Mutating a minibinder against the pyocin large subunit

The target is the pyocin large subunit from Gammaproteobacteria, or possibly one domain of it.

Target sequence: MGTGYFLVRGDKTTCGGKIIGGADDHTIMGIPQARDMDRVTCGRYPGMFIIVGGVPETDIHGRLMAGTLDSQSSCPCKARFIASMMDDTYETDDGGSEAEQHAQSAKRI

Starting binder sequence: GPPFNRSRKSLEPYDASVEDQIADLREIRRLYLEQLEAYRRGGLPPENVRDITRYFSAMFGVGLTRLLKVIERERNQ

Folding the sequences together gives this model.
């Protein structure tokens, strides 16, 4: 369980990149909210990358809202995101643990 | 102050038409090809390519499901 933050255009990555994309009609404090598959730059590699993963059960035009706990850049750094909007938080479910638990059970056999 | 809107679950595509859904699928394809090119330029290992391919495969599946929904909705008009 943890507290995550939603992301917006302009938010930085841990590798020196920034979010370029966003949904112009869904804003947080007037700044377009980022979603999975939105474009992001990398501070170490040239080219354009995307946000991979989003907050479960959210949706902006068919894409999940990007969040600090659920999103990662597709760049080779696999960078994480640094939120600028501290007022918009979410809580994560422990949904990934179910798959890990099944893998652990299989190892015992 | 400004009106408070609690209904923020955007489950409806904007002006959902067959053309809109096809355009979304084309954009997903374009983004995928751009990622593959970026990875080839960076010399990344096959595991990174596999991971991004799985992600886009899921996204294509979502897009196709939405296209089917629009087709069914228009048929029931």
């Amino acid at each position: 369980m943890g507290t995550g933050y939603f992301l917006v255009r302009g938010d930085k990555t841990t590798c020196g990149g920034k979010i370029i994309g966003g949904a112009d009609d869904h804003t947080i404090m007037g700044i377009p909210q980022a979603r999975d598959m939105d474009r992001v730059t990398c501070g170490r590699y040239p080219g354009m990358f995307i946000i991979v993963g989003g907050v479960p059960e959210t949706d902006i035009h068919g894409r999940l809202m990007a969040g600090t706990l659920d999103s990662q850049s597709s760049c080779p750094c696999k960078a994480r995101f640094i939120a600028s909007m501290m007022d918009d938080t979410y809580e994560t479910d422990d949904g990934g643990s179910e798959a890990e638990q099944h893998a652990q059970s299989a190892k015992r056999i | 102050g400004p009106p408070f809107n609690r209904s923020r679950k955007s489950l409806e595509p904007y002006d959902a038409s067959v053309e809109d859904q096809i355009a979304d699928l084309r954009e997903i394809r374009r983004l995928y090809l751009e990622q593959l090119e970026a990875y080839r330029r960076g010399g990344l290992p096959p595991e990174n390519v596999r991971d991004i391919t799985r992600y886009f495969s899921a996204m294509f599946g979502v897009g196709l499901t939405r296209l089917l929904k629009v087709i069914e909705r228009e048929r029931n008009q």

All structures and outcomes below are computed predictions, and none has been checked by experiment.

The first mutant carries Y14S, in the binder's N-terminal loop, and its predicted affinity stays level with that of the starting design. Tyr14 rests against the target's His61, whereas the much shorter serine finds no lasting partner, and the binder shifts on the target. The ring appears dispensable in this setting. The starting design remains the current lead.

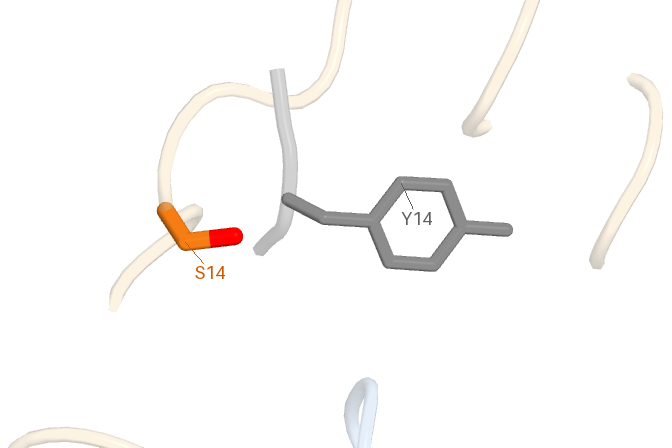
Y14S, with the old binder laid onto the new pose, the old side chain gray and the new one orange; target residues are blue in close-ups, but none is near enough to appear here. In every panel, a dashed line is a polar contact in that particular model; the discussion ignores those that don't recur across predictions.

With R66A, in the second helix, affinity is expected to decrease. Arg66 lies against the target's Gly62 and hydrogen-bonds to its backbone. Alanine has neither the reach nor the side-chain donors to do this. That may explain the loss, although the mutant cannot be placed reliably on the target. Arg66 stays.

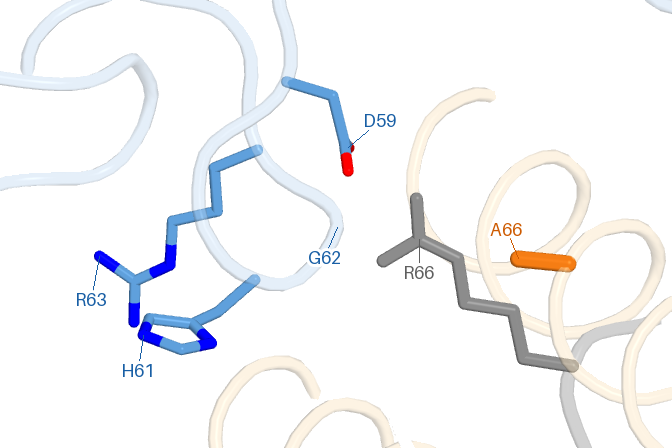
R66A beside the target's Asp59, His61, Gly62 and Arg63.

Introduced into the current lead, Y55N produces a predicted loss in binding. Tyr55, on the second helix, hydrogen-bonds to the target's Asp36 and covers a hydrophobic patch formed by Met37, Ile50 and Val52. The mutant's position is uncertain, but a small polar amide is probably a poor cover for those greasy side chains. The mutation is dropped.

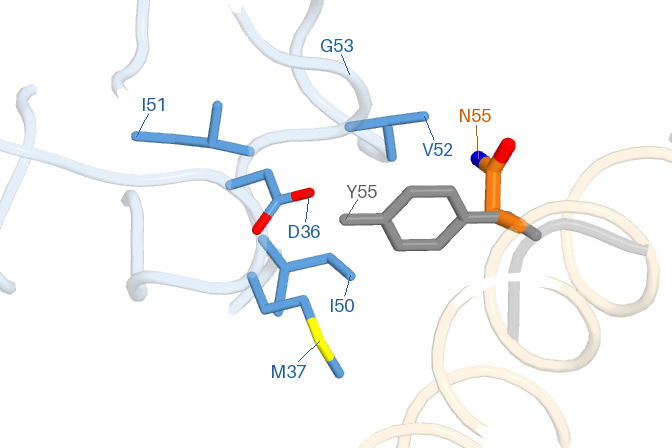
Y55N laid onto the earlier pose, with target residues including Asp36, Met37, Ile50 and Val52.

With Y55R at the same position, interaction with the target is predicted to be disfavoured. Again no dependable bound arrangement emerges. Arginine has the length that asparagine lacks, but it would bring a charge to the nonpolar patch that tyrosine covers. This suggests that size alone is not enough, and Tyr55 is retained.

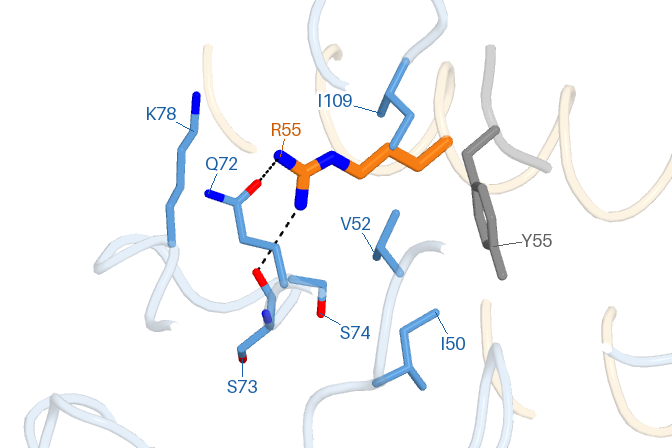
Y55R, with target residues including Ile50, Val52, Gln72, Ser74 and Lys78.

If the loop mutation L11P is tested, its predicted binding should come out level with the current lead. Leu11 only grazes the target's Asp59, and proline makes no persistent contact. There seems to be little to lose here, and restricting the backbone brings no evident benefit, so the lead is unchanged.

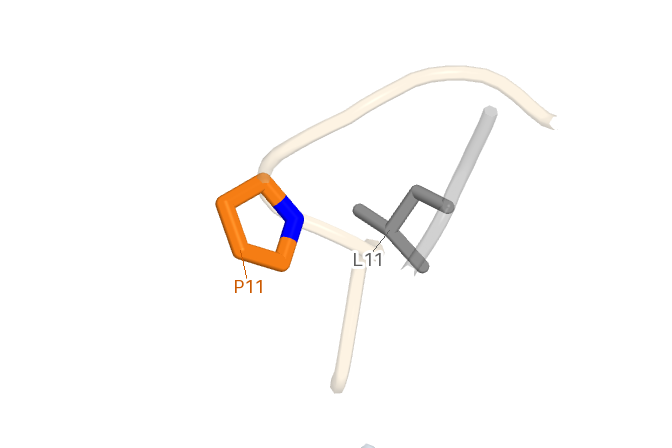
L11P, with the old binder laid onto the new pose and no target residue close enough to draw.

The computed outcome of Y55L is no real change in binding. Leucine gives up tyrosine's contacts with the target's Asp36, Met37 and Ile50, and sits against Val52 and Ser74 as the binder repositions. The binder's Asn48 and Met59 gain contacts with the target's Pro76 and Ile50, respectively, while its Gln35 and Ala38 lose some of theirs. Leucine fares better than asparagine or arginine, which suggests that hydrophobic character matters more at this position than hydrogen bonding. Without a gain, Tyr55 stays.

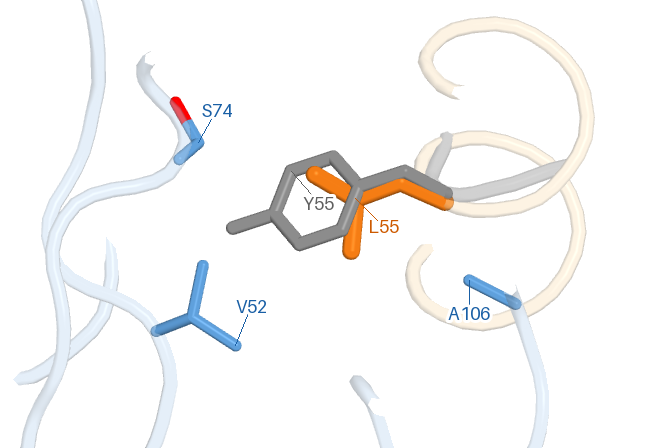
Y55L, with the old binder laid onto the new pose, near the target's Val52, Ser74 and Ala106.

For the Y39I mutant, altered in the first helix, modelled affinity stays level. Tyr39 leans on the target's Phe49 and hydrogen-bonds to the backbone of Ser74, and isoleucine does neither. The binder moves, bringing its Asp24 against the target's His61 and letting its Tyr55 bond to the backbone of the target's Gly53. The binder's Leu31 and Gln35 lose contacts, but its Arg30 escapes the like charge of the target's Arg39. These changes may roughly cancel, and the mutation is not kept.

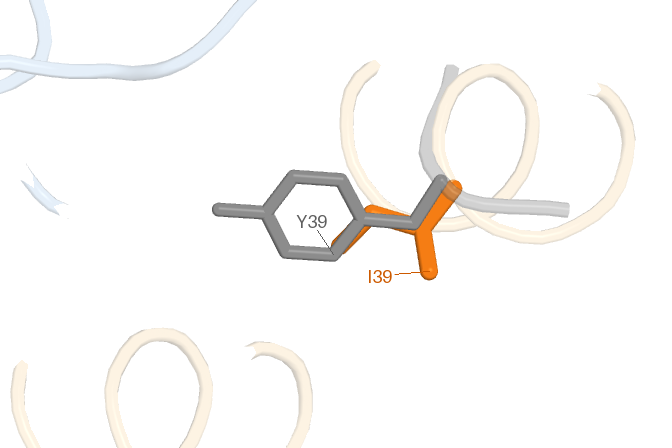
Y39I, with the old binder laid onto the new pose and no target residue within drawing range.

With L11S, predicted affinity stays put. A glancing contact with the target's Asp59 gives way to an equally faint one with His26, and the binder's Arg30 no longer sits close to the target's Arg39. Leucine, proline and serine all perform alike, so this loop side chain probably contributes little. Leu11 remains.

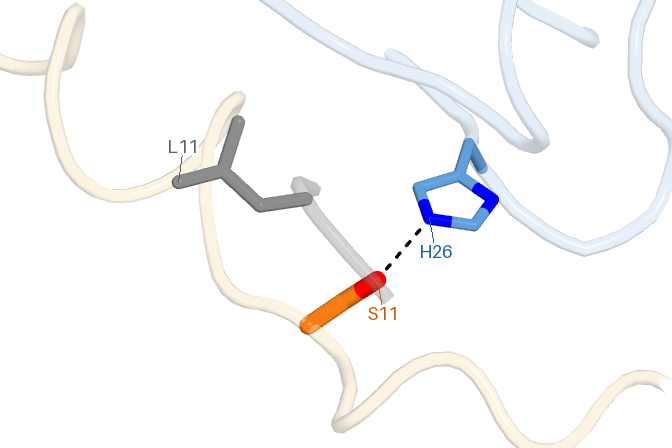
L11S, with the old binder laid onto the new pose, near the target's His26.

Placed in the loop of the current lead, R6F produces a large gain in predicted binding. Arg6 has no stable partner, and Phe6 merely brushes the target's Val52 and Gly53, too little to explain the gain directly. The binder settles differently, however: its Phe4 now lies against the target's Val52 and Ser74, and the backbone of its Pro2 hydrogen-bonds to the target's Lys78. Replacing a charge with an aromatic ring may help the whole N-terminal segment lie down on the target. This mutant becomes the current lead.

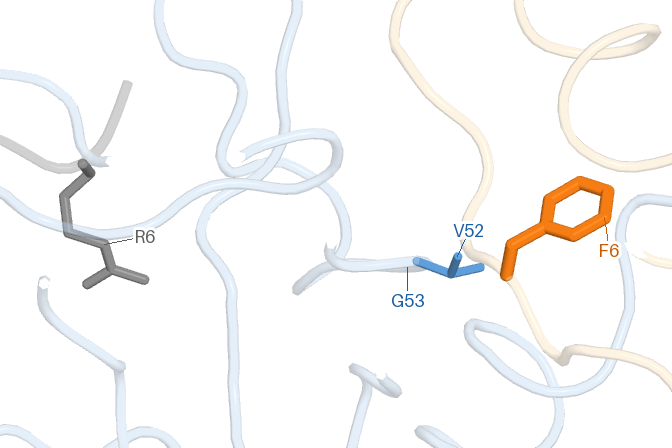
R6F, with the old binder laid onto the new pose, beside the target's Val52 and Gly53.

With R8F, two residues further along the loop, the modelled interaction is strongly disfavoured. Arg8 only skims the target's Leu64, and the mutant has no trustworthy placement, so the contacts do not explain the loss. The same substitution can evidently have opposite effects at nearby positions. Arg8 is kept.

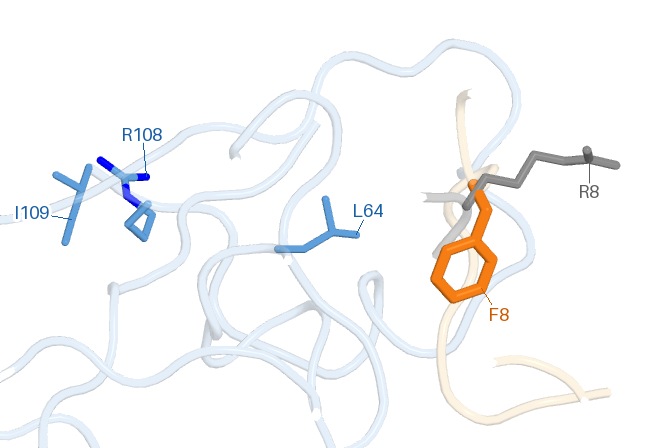
R8F near the target's Leu64, Arg108 and Ile109.

P2I, near the tip of the N-terminal loop, should come out behind the current lead in predicted binding. The backbone hydrogen bond from Pro2 to the target's Lys78 is replaced by isoleucine packing against Val52, and the binder shifts. Its Tyr39 gains the target's Pro76, but its Phe4 leaves Ser74, its Ser7 loses a hydrogen bond to the Gly54 backbone, and its Arg66 loses a salt bridge to Asp59. The new hydrophobic contact seems to draw the loop out of a better arrangement, and Pro2 stays.

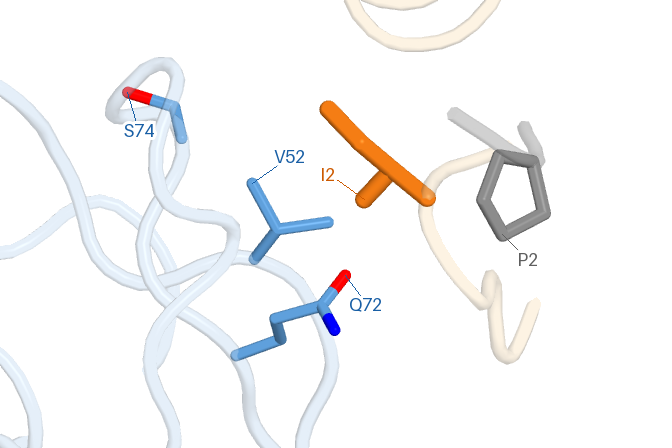
P2I, with the old binder laid onto the new pose, near the target's Val52, Gln72 and Ser74.

The predicted outcome of G42V, at the end of the first helix, is a large gain in binding. Gly42 has no side chain to offer, whereas valine presses against the target's Tyr45. Elsewhere, the binder's Ser7 meets the target's Pro56, and its Leu44 loses contact with Pro76. The likely benefit is a nonpolar group against an aromatic ring, which extends the interface. G42V joins R6F in the current lead.

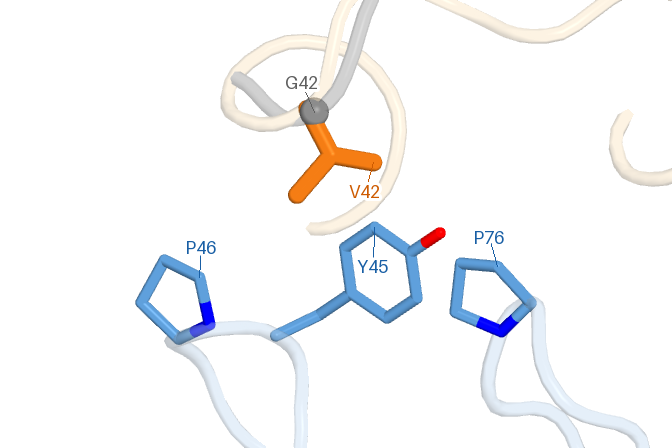
G42V with the target's Tyr45, Pro46 and Pro76.

For the Y14G mutant, computed affinity falls sharply. In the current lead, Tyr14 rests on the target's His61 and Gly62, and glycine holds neither. The binder shifts, and although its Leu44 regains the target's Pro76, its Phe4 loses Val52 and Gln72 and its Lys9 loses a salt bridge to Asp36. Serine is tolerated here in the starting design, so either the ring matters more once the loop is engaged or glycine makes the loop too flexible. These mutants cannot separate the two explanations. Tyr14 is retained.

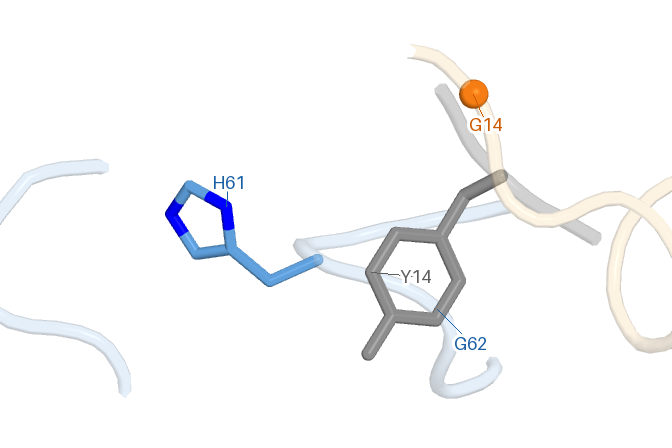
Y14G beside the target's His61 and Gly62.

With the loop mutation K9P, affinity is predicted to increase. Lys9 forms a salt bridge with the target's Asp36, hydrogen-bonds to the backbone of Gly62 and lies against Leu64. Proline keeps only the Leu64 contact. The binder's Ser7 also loses its bond to the target's Gly54, while its Tyr55 gains packing against Ile50. Proline may hold the loop in a suitable shape, and the polar contacts may be worth little because water competes for them. K9P is carried forward into the current lead.

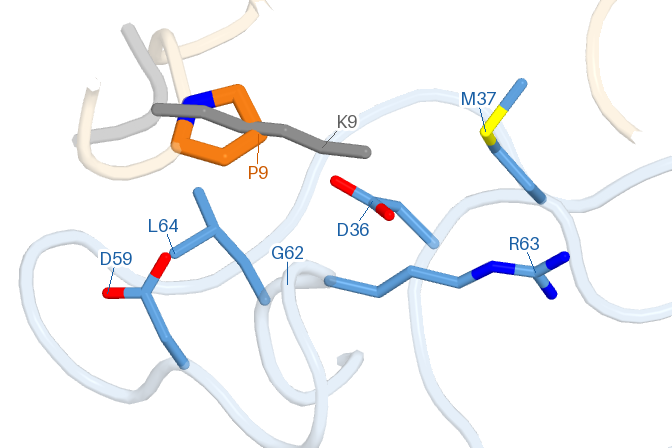
K9P, with target residues including Asp36, Gly62 and Leu64.

Introduced into the current lead, V42H produces no net change in modelled binding. Histidine keeps valine's contact with the target's Tyr45, and it also touches Pro46 and hydrogen-bonds to its backbone. The cost of stripping water from a polar ring may offset those additions. Reaching Tyr45, which both residues do and glycine does not, appears to be what counts. Val42 stays.

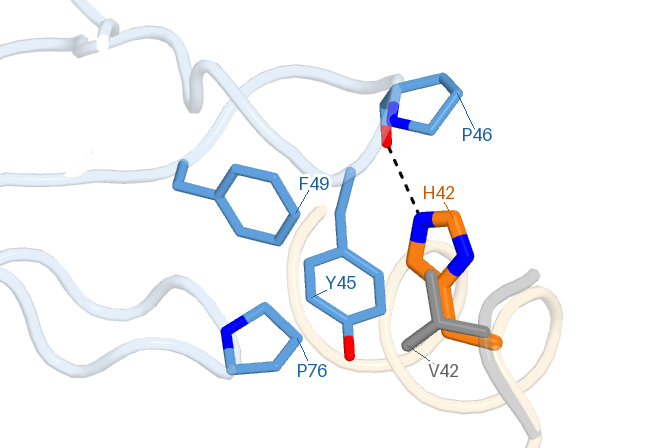
V42H with the target's Tyr45, Pro46, Phe49 and Pro76.

With F6Y, interaction with the target is expected to be unaffected. Phe6 now just skims the target's Gly53, and tyrosine lightly touches Val52 and Gly53 without gaining a hydrogen bond. Either ring seems to serve the loop about equally well, and Phe6 is kept.

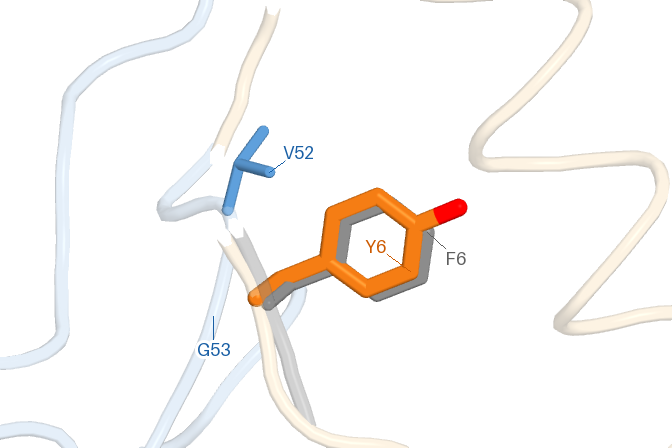
F6Y beside the target's Val52 and Gly53.

If P9R is tested, it is predicted to come out behind the current lead. Arginine keeps the contact with the target's Leu64 and restores the salt bridge to Asp36. The binder's Asn5 and Ser7 also gain hydrogen bonds to the target backbone at Asp70 and Gly54. Against this, its Ser7 comes off the target's Pro56 and its Tyr55 comes off Ile50. Both lysine and arginine pair with Asp36 yet trail proline, which suggests that loop shape and packing outweigh that salt bridge. Pro9 remains.

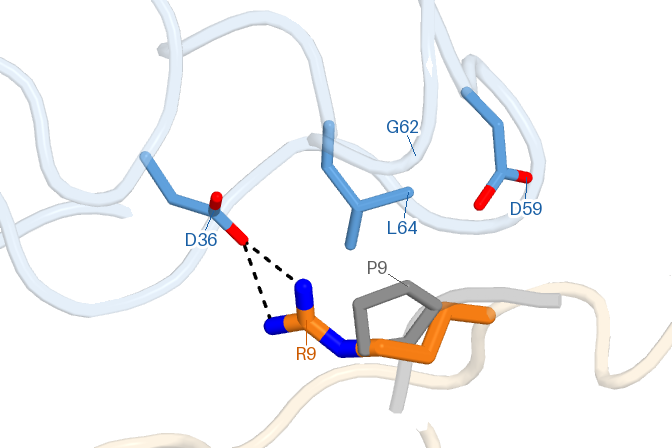
P9R with the target's Asp36, Asp59, Gly62 and Leu64.

The best design overall carries R6F, G42V and K9P. Its predicted binding is far better than that of the starting design, and its interface is modelled with confidence.

Final binder sequence: GPPFNFSRPSLEPYDASVEDQIADLREIRRLYLEQLEAYRRVGLPPENVRDITRYFSAMFGVGLTRLLKVIERERNQ

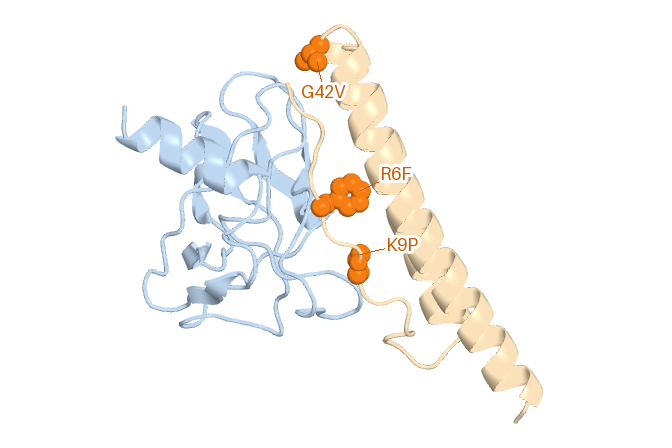
The whole final complex, with the target pale blue, the binder pale orange and the side chains that differ from the start as orange spheres.

The predictions favour a binder that covers the target's hydrophobic Met37, Phe49, Ile50 and Val52. The first helix supplies Ile28, Leu31, Gln35, Ala38 and Tyr39, of which Tyr39 can give way to isoleucine, and the second supplies Tyr55, Phe56 and Met59. Position 55 does best with a largely nonpolar side chain such as tyrosine or leucine, and position 42 with one that reaches the target's Tyr45, such as valine or histidine. Around this core, the binder's Glu34, Asp51 and Arg66 pair with the target's Arg39, Lys78 and Asp59, respectively, though only Arg66 is probed by mutation.

In the binder's N-terminal loop, the predictions favour prolines at positions 2 and 9, an aromatic ring at position 6, Phe4 lying across the target's Val52 and Ser74, and Tyr14 against its His61 and Gly62. They argue against asparagine or arginine at binder position 55, alanine at 66, isoleucine at 2, phenylalanine at 8 and glycine at 14, and against giving up Pro9 for the sake of a salt bridge.